User: How does this nanobody sit on its target, the bacterial large ribosomal subunit protein bL17?

Target: MEHHKKFRKFGRTADYRKAFVWNLTRSLLLHGRIKTTATRAKEIRSFAEKMITRAKRDTLANRRLMLEKFDAKTVKKLFSEIAPLYKERPGGYTRILKWGNRKNDAAAVSIIELVK

Starting nanobody: QVQLVESGGGLAKPGGSLRLSCVATGTIAELIEMGWYRQAPGKDRELVAEILNARNAKYADSVKGRFTISRDDAKNAVYLQMSDLKSEDTAVYYCNIEGLIFEGGIADLKSYWGQGTRVTVSS

The two are predicted to dock like this:
């Protein structure tokens, strides 16, 4: 028995934030373009680029890894439609476009989209 | 146009229970995050609970173990089950829903707030 029994992680902000970014990344893959804050767009870009790079190697192991985070429809789209578009590209599958600021809180707004 | 309709507030005795409901009307392409906030008289609005999915919910320390947040995406709804109510839980409770709306061919992440439902806990 582990003596560090209170080692259980509290609902840490970092874990919650990652789940939020995973949700938006799924939406980017499904919709091709998302408008959100500039900070969120940058976080989405990091996850999306890594996932597309991995999906370029279409193996059972890689499909299983993506199924831990995404539904079957999203995984199928990632491997069958999205990743093949970037077969000859080593990176840079997404683009962030500045859109301006929101009126009420002046937060910087950006669009993140799949290239091409 | 999206509107949030809250219900379930009212008067409760200490130790009692209430269940708050919040339903979004209108079309939201994808529901991302839902939550409950509260504002007691003379205080700032504070987070009570928020939820991404059944495995990812976050609670204010003051309500852990007593309140449970849940969501029903088929009904565009978020709920707050409040148990073991205390006088310090007296506040106006507001729901918040963040979702993607299609505008001009772009999925725009929007945040919506309800008008609030009053909860009073007193003897």
């Amino acid at each position: 028995m582990e003596h560090h029994k209170k080692f259980r992680k509290f609902g840490r902000t970092a874990d919650y934030r990652k789940a939020f970014v995973w949700n938006l990344t799924r939406s980017l893959l499904l919709h091709g373009r998302i408008k959100t804050t500039a900070t969120r767009a940058k976080e989405i870009r990091s996850f999306a680029e890594k996932m597309i790079t991995r999906a370029k190697r279409d193996t059972l192991a890689n499909r299983r890894l993506m199924l831990e985070k995404f539904d079957a429809k999203t995984v199928k789209k990632l491997f069958s439609e999205i990743a093949p578009l970037y077969k000859e590209r080593p990176g840079g599958y997404t683009r962030i476009l500045k859109w301006g600021n929101r009126k009420n809180d002046a937060a910087a707004v950006s669009i993140i989209e799949l290239v091409k | 146009q999206v509107q949030l309709v809250e219900s379930g507030g009212g008067l409760a005795k200490p130790g009692g229970s209430l269940r708050l409901s919040c339903v979004a009307t209108g079309t939201i392409a994808e529901l991302i995050e839902m939550g409950w906030y509260r504002q007691a008289p003379g205080k700032d609005r504070e987070l009570v609970a928020e939820i991404l999915n059944a495995r990812n919910a976050k609670y204010a320390d003051s309500v852990k173990g007593r309140f449970t947040i849940s969501r029903d995406d088929a009904k565009n709804a978020v709920y707050l089950q409040m148990s073991d109510l205390k006088s310090e839980d007296t506040a106006v409770y507001y729901c918040n829903i963040e979702g993607l709306i299609f505008e001009g061919g772009i999925a725009d992440l929007k945040s919506y707030w309800g008008q609030g439902t009053r909860v009073t806990v007193s003897s």

Expert: The structures and binding effects described here are inferred by computation, not observed. Numbering runs sequentially along each chain, without an antibody scheme.

The binder's CDR1 and CDR2 rest against a helix, with Ile32, Glu33 and Leu52 around target Tyr16, Ala19, Phe20 and Leu24. CDR3 runs along a strand, where binder Ala107 and Leu109 hydrogen-bond backbone to backbone with target Lys35. Binder Glu30, Glu98 and Asp108 form salt bridges with target Arg26, Arg40 and Lys35, respectively.

User: What does p.Leu109Lys do in CDR3?

Expert: Predicted affinity falls sharply from the starting level. Leucine packs against target Leu24, Thr36 and Arg40, whereas the lysine variant cannot be placed reliably. A positive charge probably suits neither the greasy leucine nor the neighbouring arginine.

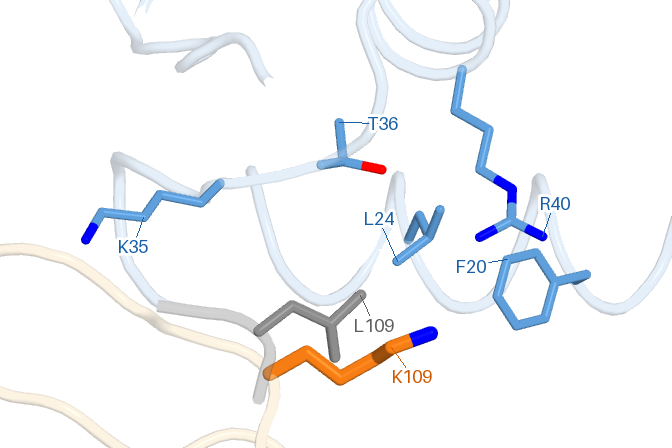
The p.Leu109Lys site near target Leu24, Thr36 and Arg40, with the old side chain gray, the new one orange and target residues blue. In every panel, a dashed line is a polar contact in that particular model; the text goes by what most predictions agree on, which may be fewer bonds.

User: And p.Glu33Gln + p.Leu52Glu + p.Leu100Ile, spread across the CDRs?

Expert: This variant badly underperforms the start in silico. Originally, binder Glu33 hydrogen-bonds to target Tyr16, Leu52 covers Tyr16, Ala19 and Phe20, and Leu100 only grazes the surface. No dependable binding position emerges afterward. Glutamate on that hydrophobic patch is a plausible culprit, but the mutations are not separated.

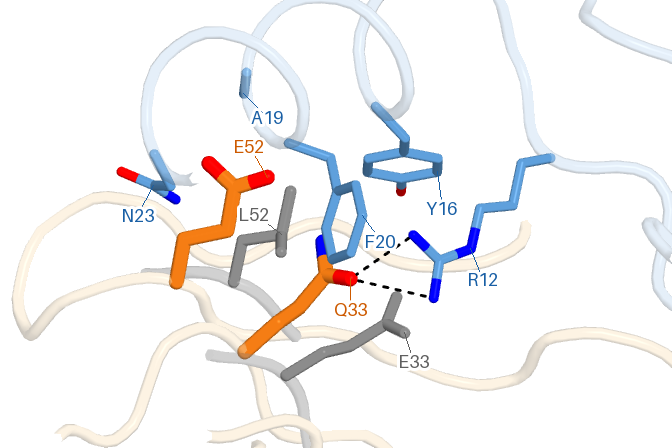
Mutations p.Leu52Glu and p.Glu33Gln beside target Tyr16, Ala19 and Phe20.

User: What about p.Leu52Val + p.Glu98Gln + p.Leu109Tyr?

Expert: Predicted affinity holds roughly level with the start. Valine keeps leucine's partners, while glutamine gives up the salt bridge to target Arg40. Tyrosine adds packing on target Phe20 and a backbone hydrogen bond to Arg102. Gains and losses may cancel, and the starting design stays.

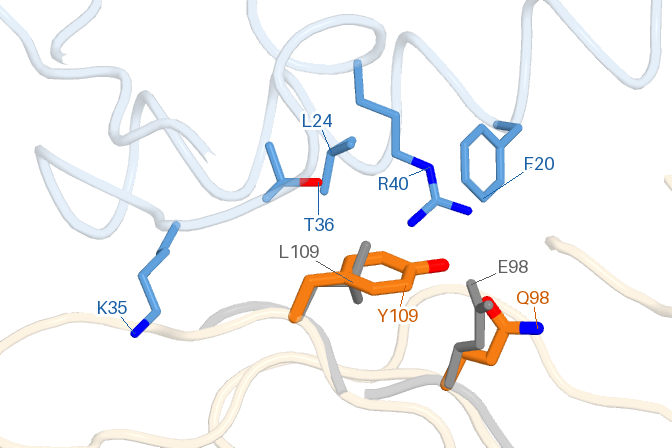
Mutations p.Leu109Tyr and p.Glu98Gln with target Phe20, Leu24 and Arg40.

User: How does p.Glu33Asn + p.Asn56Asp + p.Ile106Thr compare?

Expert: It about matches the start in silico and is not kept. Binder Asn33 retains the hydrogen bond to target Tyr16 but stops packing on it, and position 56 remains peripheral. In CDR3, threonine adds a hydrogen bond to target Arg33 and reaches Ile34 and Ile111, without an overall benefit.

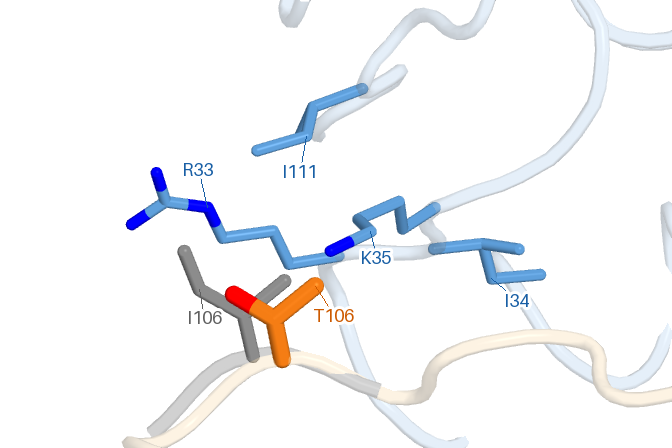
Mutation p.Ile106Thr against target Arg33, Ile34, Lys35 and Ile111.

User: What happens with p.Asn56His + p.Phe102Trp + p.Ala107Pro?

Expert: Predicted affinity rises, making this the best design so far. Histidine engages target Asp15, Tyr16 and Ala19, where asparagine hardly made contact. Tryptophan rests on target His31 as phenylalanine did. Proline keeps alanine's contacts, adds target Ile34 and may stiffen CDR3. The binder also shifts position, so no single mutation can take the credit.

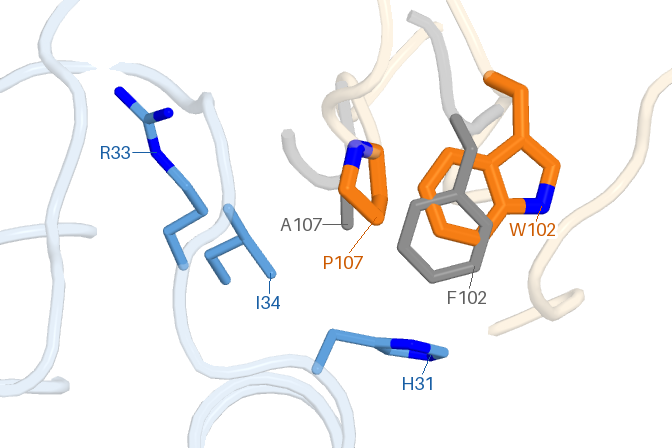
Mutations p.Ala107Pro and p.Phe102Trp near target His31 and Ile34.

User: What if p.His56Asn restores the original CDR2 residue?

Expert: Predicted affinity is essentially unchanged. Asparagine packs only on target Tyr16, losing histidine's hydrogen bond to Asp15. That suggests the earlier gain comes mainly from the CDR3 mutations. His56 stays in the best design so far.

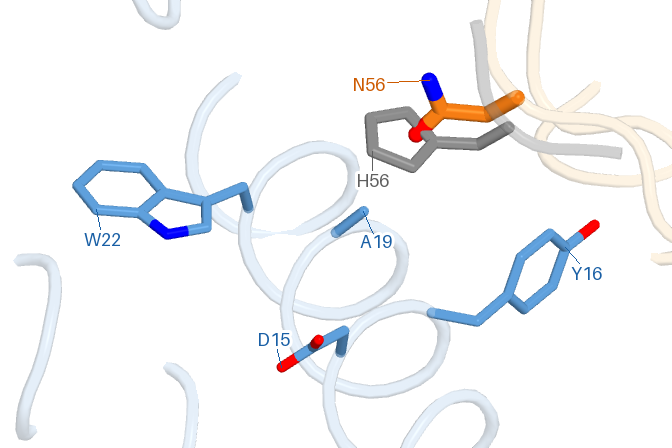
The p.His56Asn site beside target Asp15, Tyr16 and Ala19.

User: How does p.Glu33Trp + p.Asp108Glu + p.Leu109Tyr fare?

Expert: It underperforms the best design so far in silico. Tryptophan packs on target Lys9, Arg12 and Tyr16 but cannot make Glu33's salt bridge to Arg12. Binder Glu108 pairs with target Arg102 but no longer with Lys35, while Tyr109 gains Phe20 and loses Thr36. Weaker charge pairing may explain the drop.

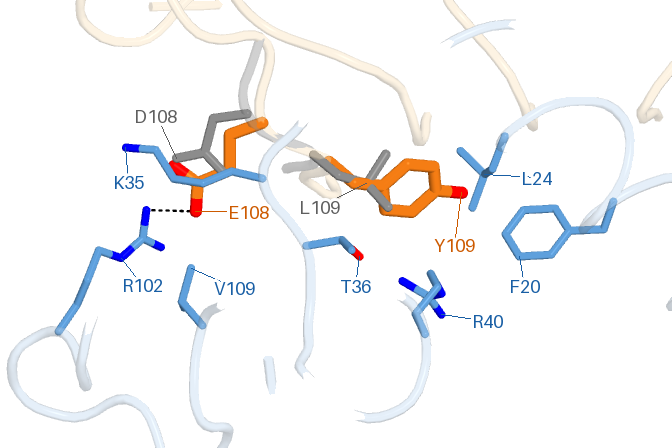
Mutations p.Leu109Tyr and p.Asp108Glu with target Phe20, Lys35 and Arg102.

User: What does p.Ile106Tyr do along the target strand?

Expert: It lowers predicted affinity. Isoleucine packs on target Arg33, Ile34 and Lys35, and tyrosine trades Ile34 for Ile111. A compact, branched side chain may fit this strand more closely than a ring.

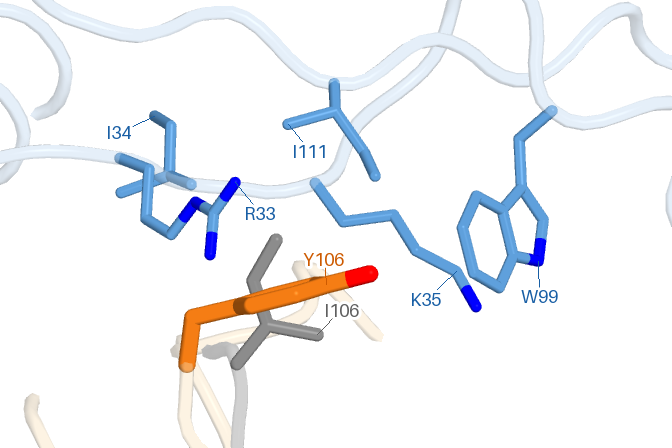
Mutation p.Ile106Tyr beside target Arg33, Ile34, Lys35 and Ile111.

User: And p.Leu109Tyr by itself?

Expert: This variant outperforms in silico and becomes the best design so far. Tyrosine keeps leucine's packing on target Leu24, Thr36 and Arg40, preserves the backbone hydrogen bonds, and reaches Phe20. Binder Glu33 also gains a salt bridge to target Lys9. The added aromatic contact probably helps, a benefit that companion mutations or a different background may have masked earlier.

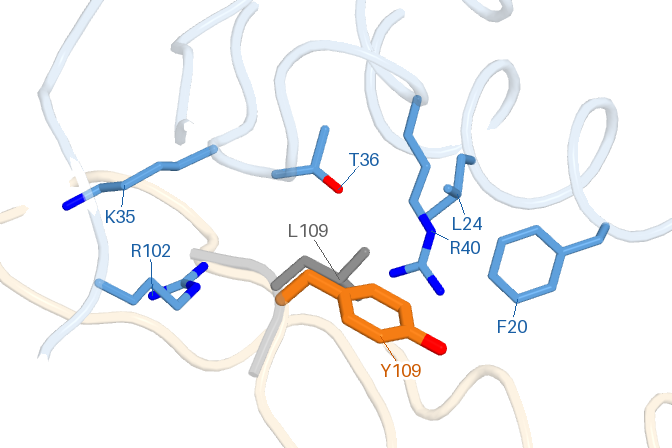
Mutation p.Leu109Tyr among target Phe20, Leu24, Thr36 and Arg40.

User: What comes of p.Lys58Asn + p.Trp102Ser + p.Ile106Phe?

Expert: Predicted affinity falls steeply. In CDR2, asparagine loses lysine's hydrogen bond to the backbone of target Gly11. Serine abandons the packing on target His31, and phenylalanine misses Ile34, as tyrosine did there. Any of these losses could contribute.

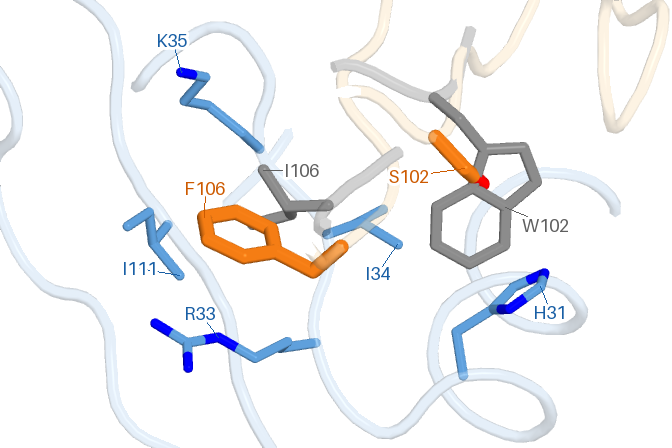
Mutations p.Ile106Phe and p.Trp102Ser near target His31, Arg33 and Ile34.

User: How about p.Leu100Phe in CDR3?

Expert: Predicted affinity rises, and this is now the best design so far. Leucine touches target Leu24 and Ile34, and phenylalanine extends that to Ser27. The ring probably fills the space between helix and strand better, even though binder Tyr109 loses target Leu24 and binder Glu30 loses its salt bridge to target Arg26.

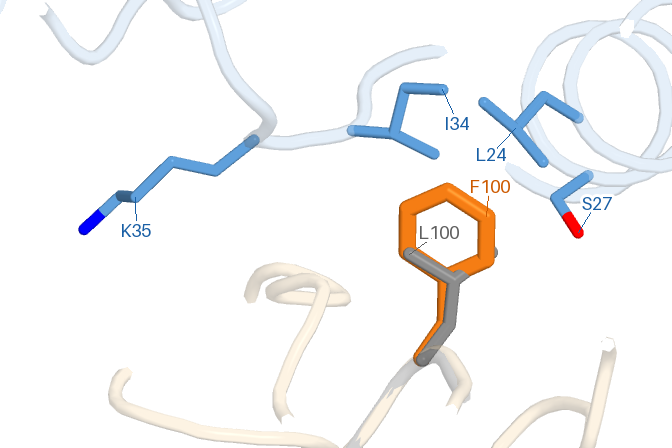
Mutation p.Leu100Phe with target Leu24, Ser27 and Ile34.

User: What does p.Leu52Phe do in CDR2?

Expert: In silico, it underperforms the best design so far by a wide margin. Leucine lies across target Tyr16, Ala19 and Phe20, but phenylalanine loses Ala19, and binder His56 comes away from Tyr16. The ring may be too bulky to settle against this helix.

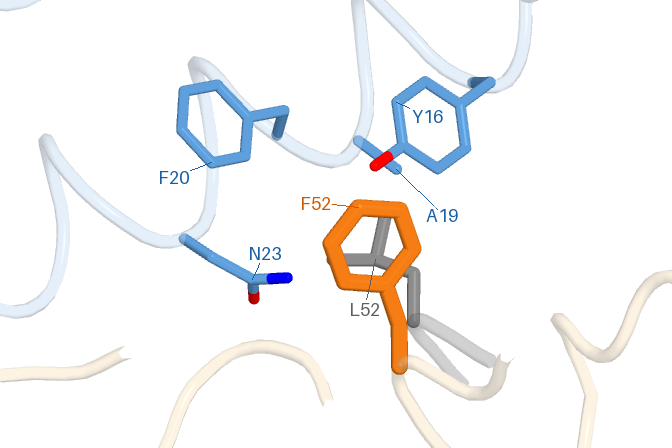
Mutation p.Leu52Phe facing target Tyr16, Ala19 and Phe20.

User: And p.His56Phe, in the same loop?

Expert: Predicted affinity barely moves, so histidine stays. In this design it packs only on target Tyr16, whereas phenylalanine also reaches Asp15 and Ala19. Together with the asparagine result, this suggests a tolerant position where extra contact counts for little.

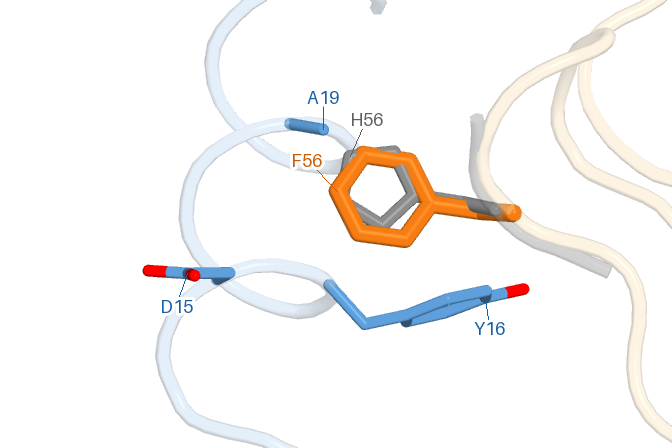
Mutation p.His56Phe next to target Asp15, Tyr16 and Ala19.

User: What about p.Leu52Tyr?

Expert: The fall in predicted affinity is large. Tyrosine keeps only target Tyr16, losing Ala19 and Phe20, and binder Ile32 leaves target Leu24. Both rings fare poorly here while valine was tolerated in a combined variant, which points to a need for modest aliphatic bulk.

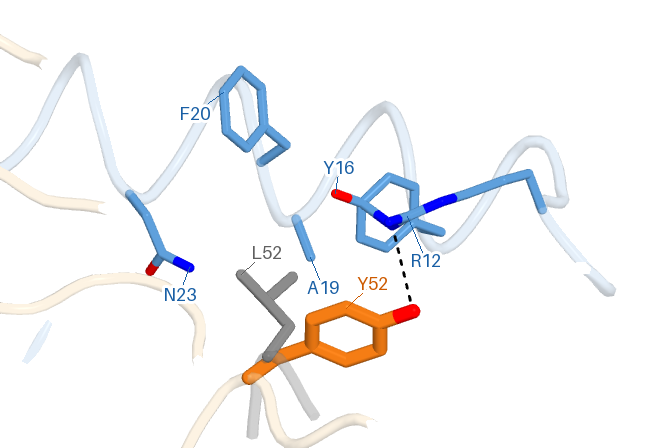
Mutation p.Leu52Tyr near target Tyr16, Ala19 and Phe20.

User: How does p.Pro107Asp affect CDR3?

Expert: The variant underperforms severely in silico. Aspartate retains the backbone hydrogen bond with target Lys35 but loses proline's packing on His31 and Ile34, and the binder shifts. A charged group is probably a poor substitute for that nonpolar, rigid ring.

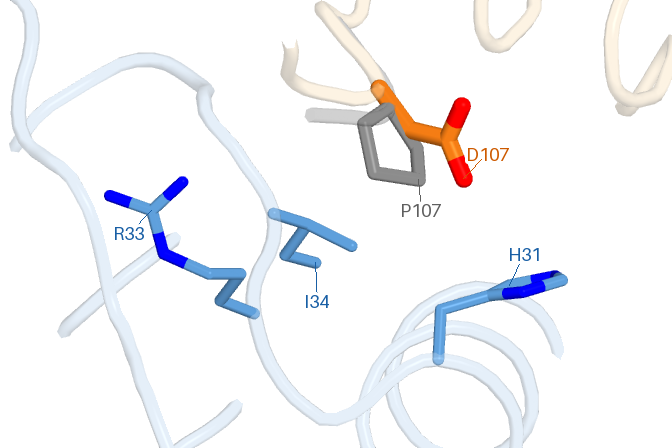
Mutation p.Pro107Asp beside target His31, Arg33 and Ile34.

User: And p.Pro107Ser?

Expert: Predicted affinity falls relative to the best design so far. Serine keeps the backbone bond, packs on target His31 and hydrogen-bonds to it, but misses Ile34. Binder Glu30 also loses target His31. As with aspartate, a polar group seems unable to replace proline's packing or rigidity.

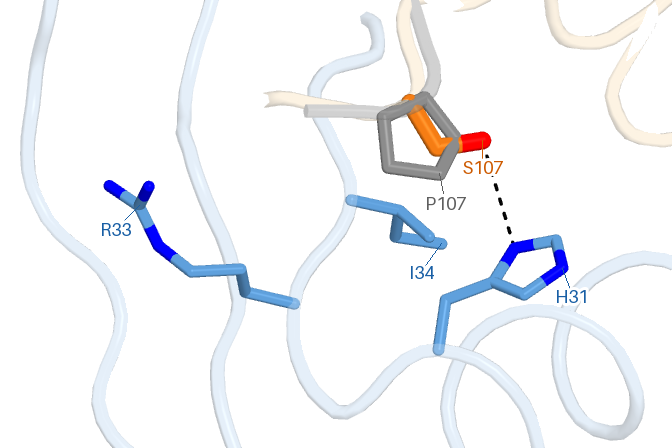
Mutation p.Pro107Ser with target His31, Arg33 and Ile34.

User: What does adding a hydroxyl through p.Phe100Tyr do?

Expert: This variant underperforms in silico. Tyrosine keeps the packing on target Leu24, Ser27 and Ile34 and adds a hydrogen bond to Leu24's backbone, so its own contacts do not explain the result. Accommodating the hydroxyl may disturb its neighbours, since binder Tyr109 loses target Phe20 and binder Glu30 loses target His31.

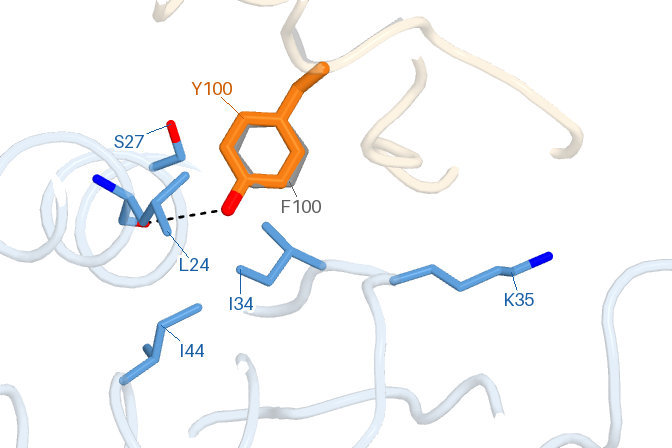
Mutation p.Phe100Tyr among target Leu24, Ser27 and Ile34.

User: How does p.Phe100Asn fare?

Expert: Predicted affinity drops. Asparagine hydrogen-bonds to target Ser27 but gives up phenylalanine's packing on Leu24, Ser27 and Ile34. Considering leucine and tyrosine too, this spot appears to favor a large, wholly nonpolar side chain.

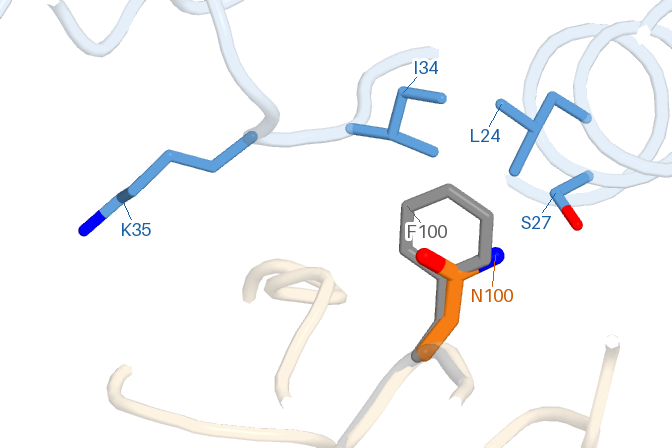
Mutation p.Phe100Asn near target Leu24, Ser27 and Ile34.

User: What is the effect of p.Glu98Ser in CDR3?

Expert: It underperforms the best design so far in silico. Glutamate now forms a salt bridge with target Lys9, whereas serine makes no lasting contact, and binder Glu33 loses its bridge to Lys9 too. Charge pairing probably matters in this arrangement, although glutamine was tolerated in an earlier combination, when the partner was target Arg40.

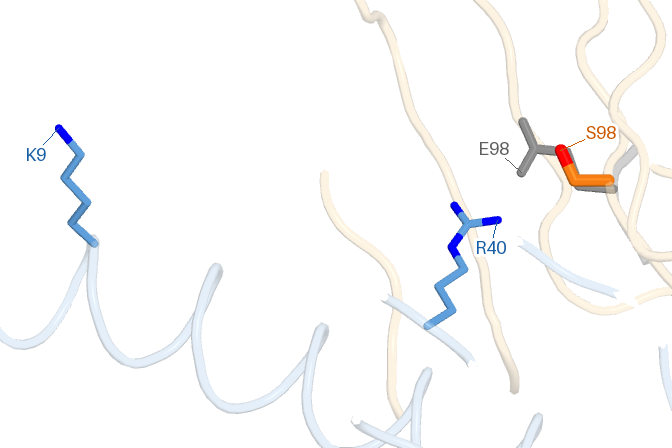
Mutation p.Glu98Ser with target Lys9 and Arg40.

User: Which design comes out best overall?

Expert: The one carrying p.Asn56His + p.Leu100Phe + p.Phe102Trp + p.Ala107Pro + p.Leu109Tyr. It far outperforms the start in silico, and its interface is predicted with confidence.

Final nanobody: QVQLVESGGGLAKPGGSLRLSCVATGTIAELIEMGWYRQAPGKDRELVAEILNARHAKYADSVKGRFTISRDDAKNAVYLQMSDLKSEDTAVYYCNIEGFIWEGGIPDYKSYWGQGTRVTVSS

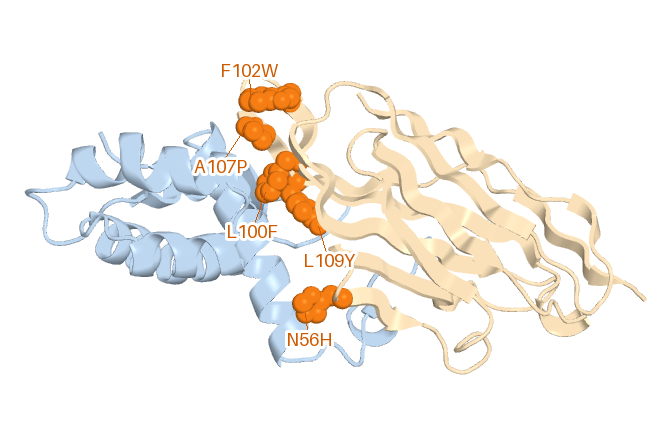
The whole final complex, with the target pale blue, the binder pale orange and side chains that differ from the start as orange spheres.

User: So what does this target want from a binder?

Expert: The predictions favor close, largely nonpolar packing from CDR3, alongside backbone hydrogen bonds to target Lys35. That means binder Phe100 against target Leu24, Ser27 and Ile34, binder Pro107 against target His31 and Ile34, and binder Tyr109 against target Phe20, Thr36 and Arg40. They also favor a compact, branched residue at binder position 106 and a modest aliphatic one at 52, over target Tyr16, Ala19 and Phe20. An aromatic at binder position 102 covers target His31, though its contribution is never isolated.

Around this core, the models favor acidic residues, with binder Glu33, Glu50, Glu98 and Asp108 meeting the target's Lys9, Arg12 and Arg102. Binder position 56 tolerates several side chains. The predictions argue against aromatic rings at binder positions 52 and 106, polar replacements at 100 and 107, lysine at 109 and serine at 98. An added hydrogen bond does not by itself raise predicted affinity here, especially when it costs packing.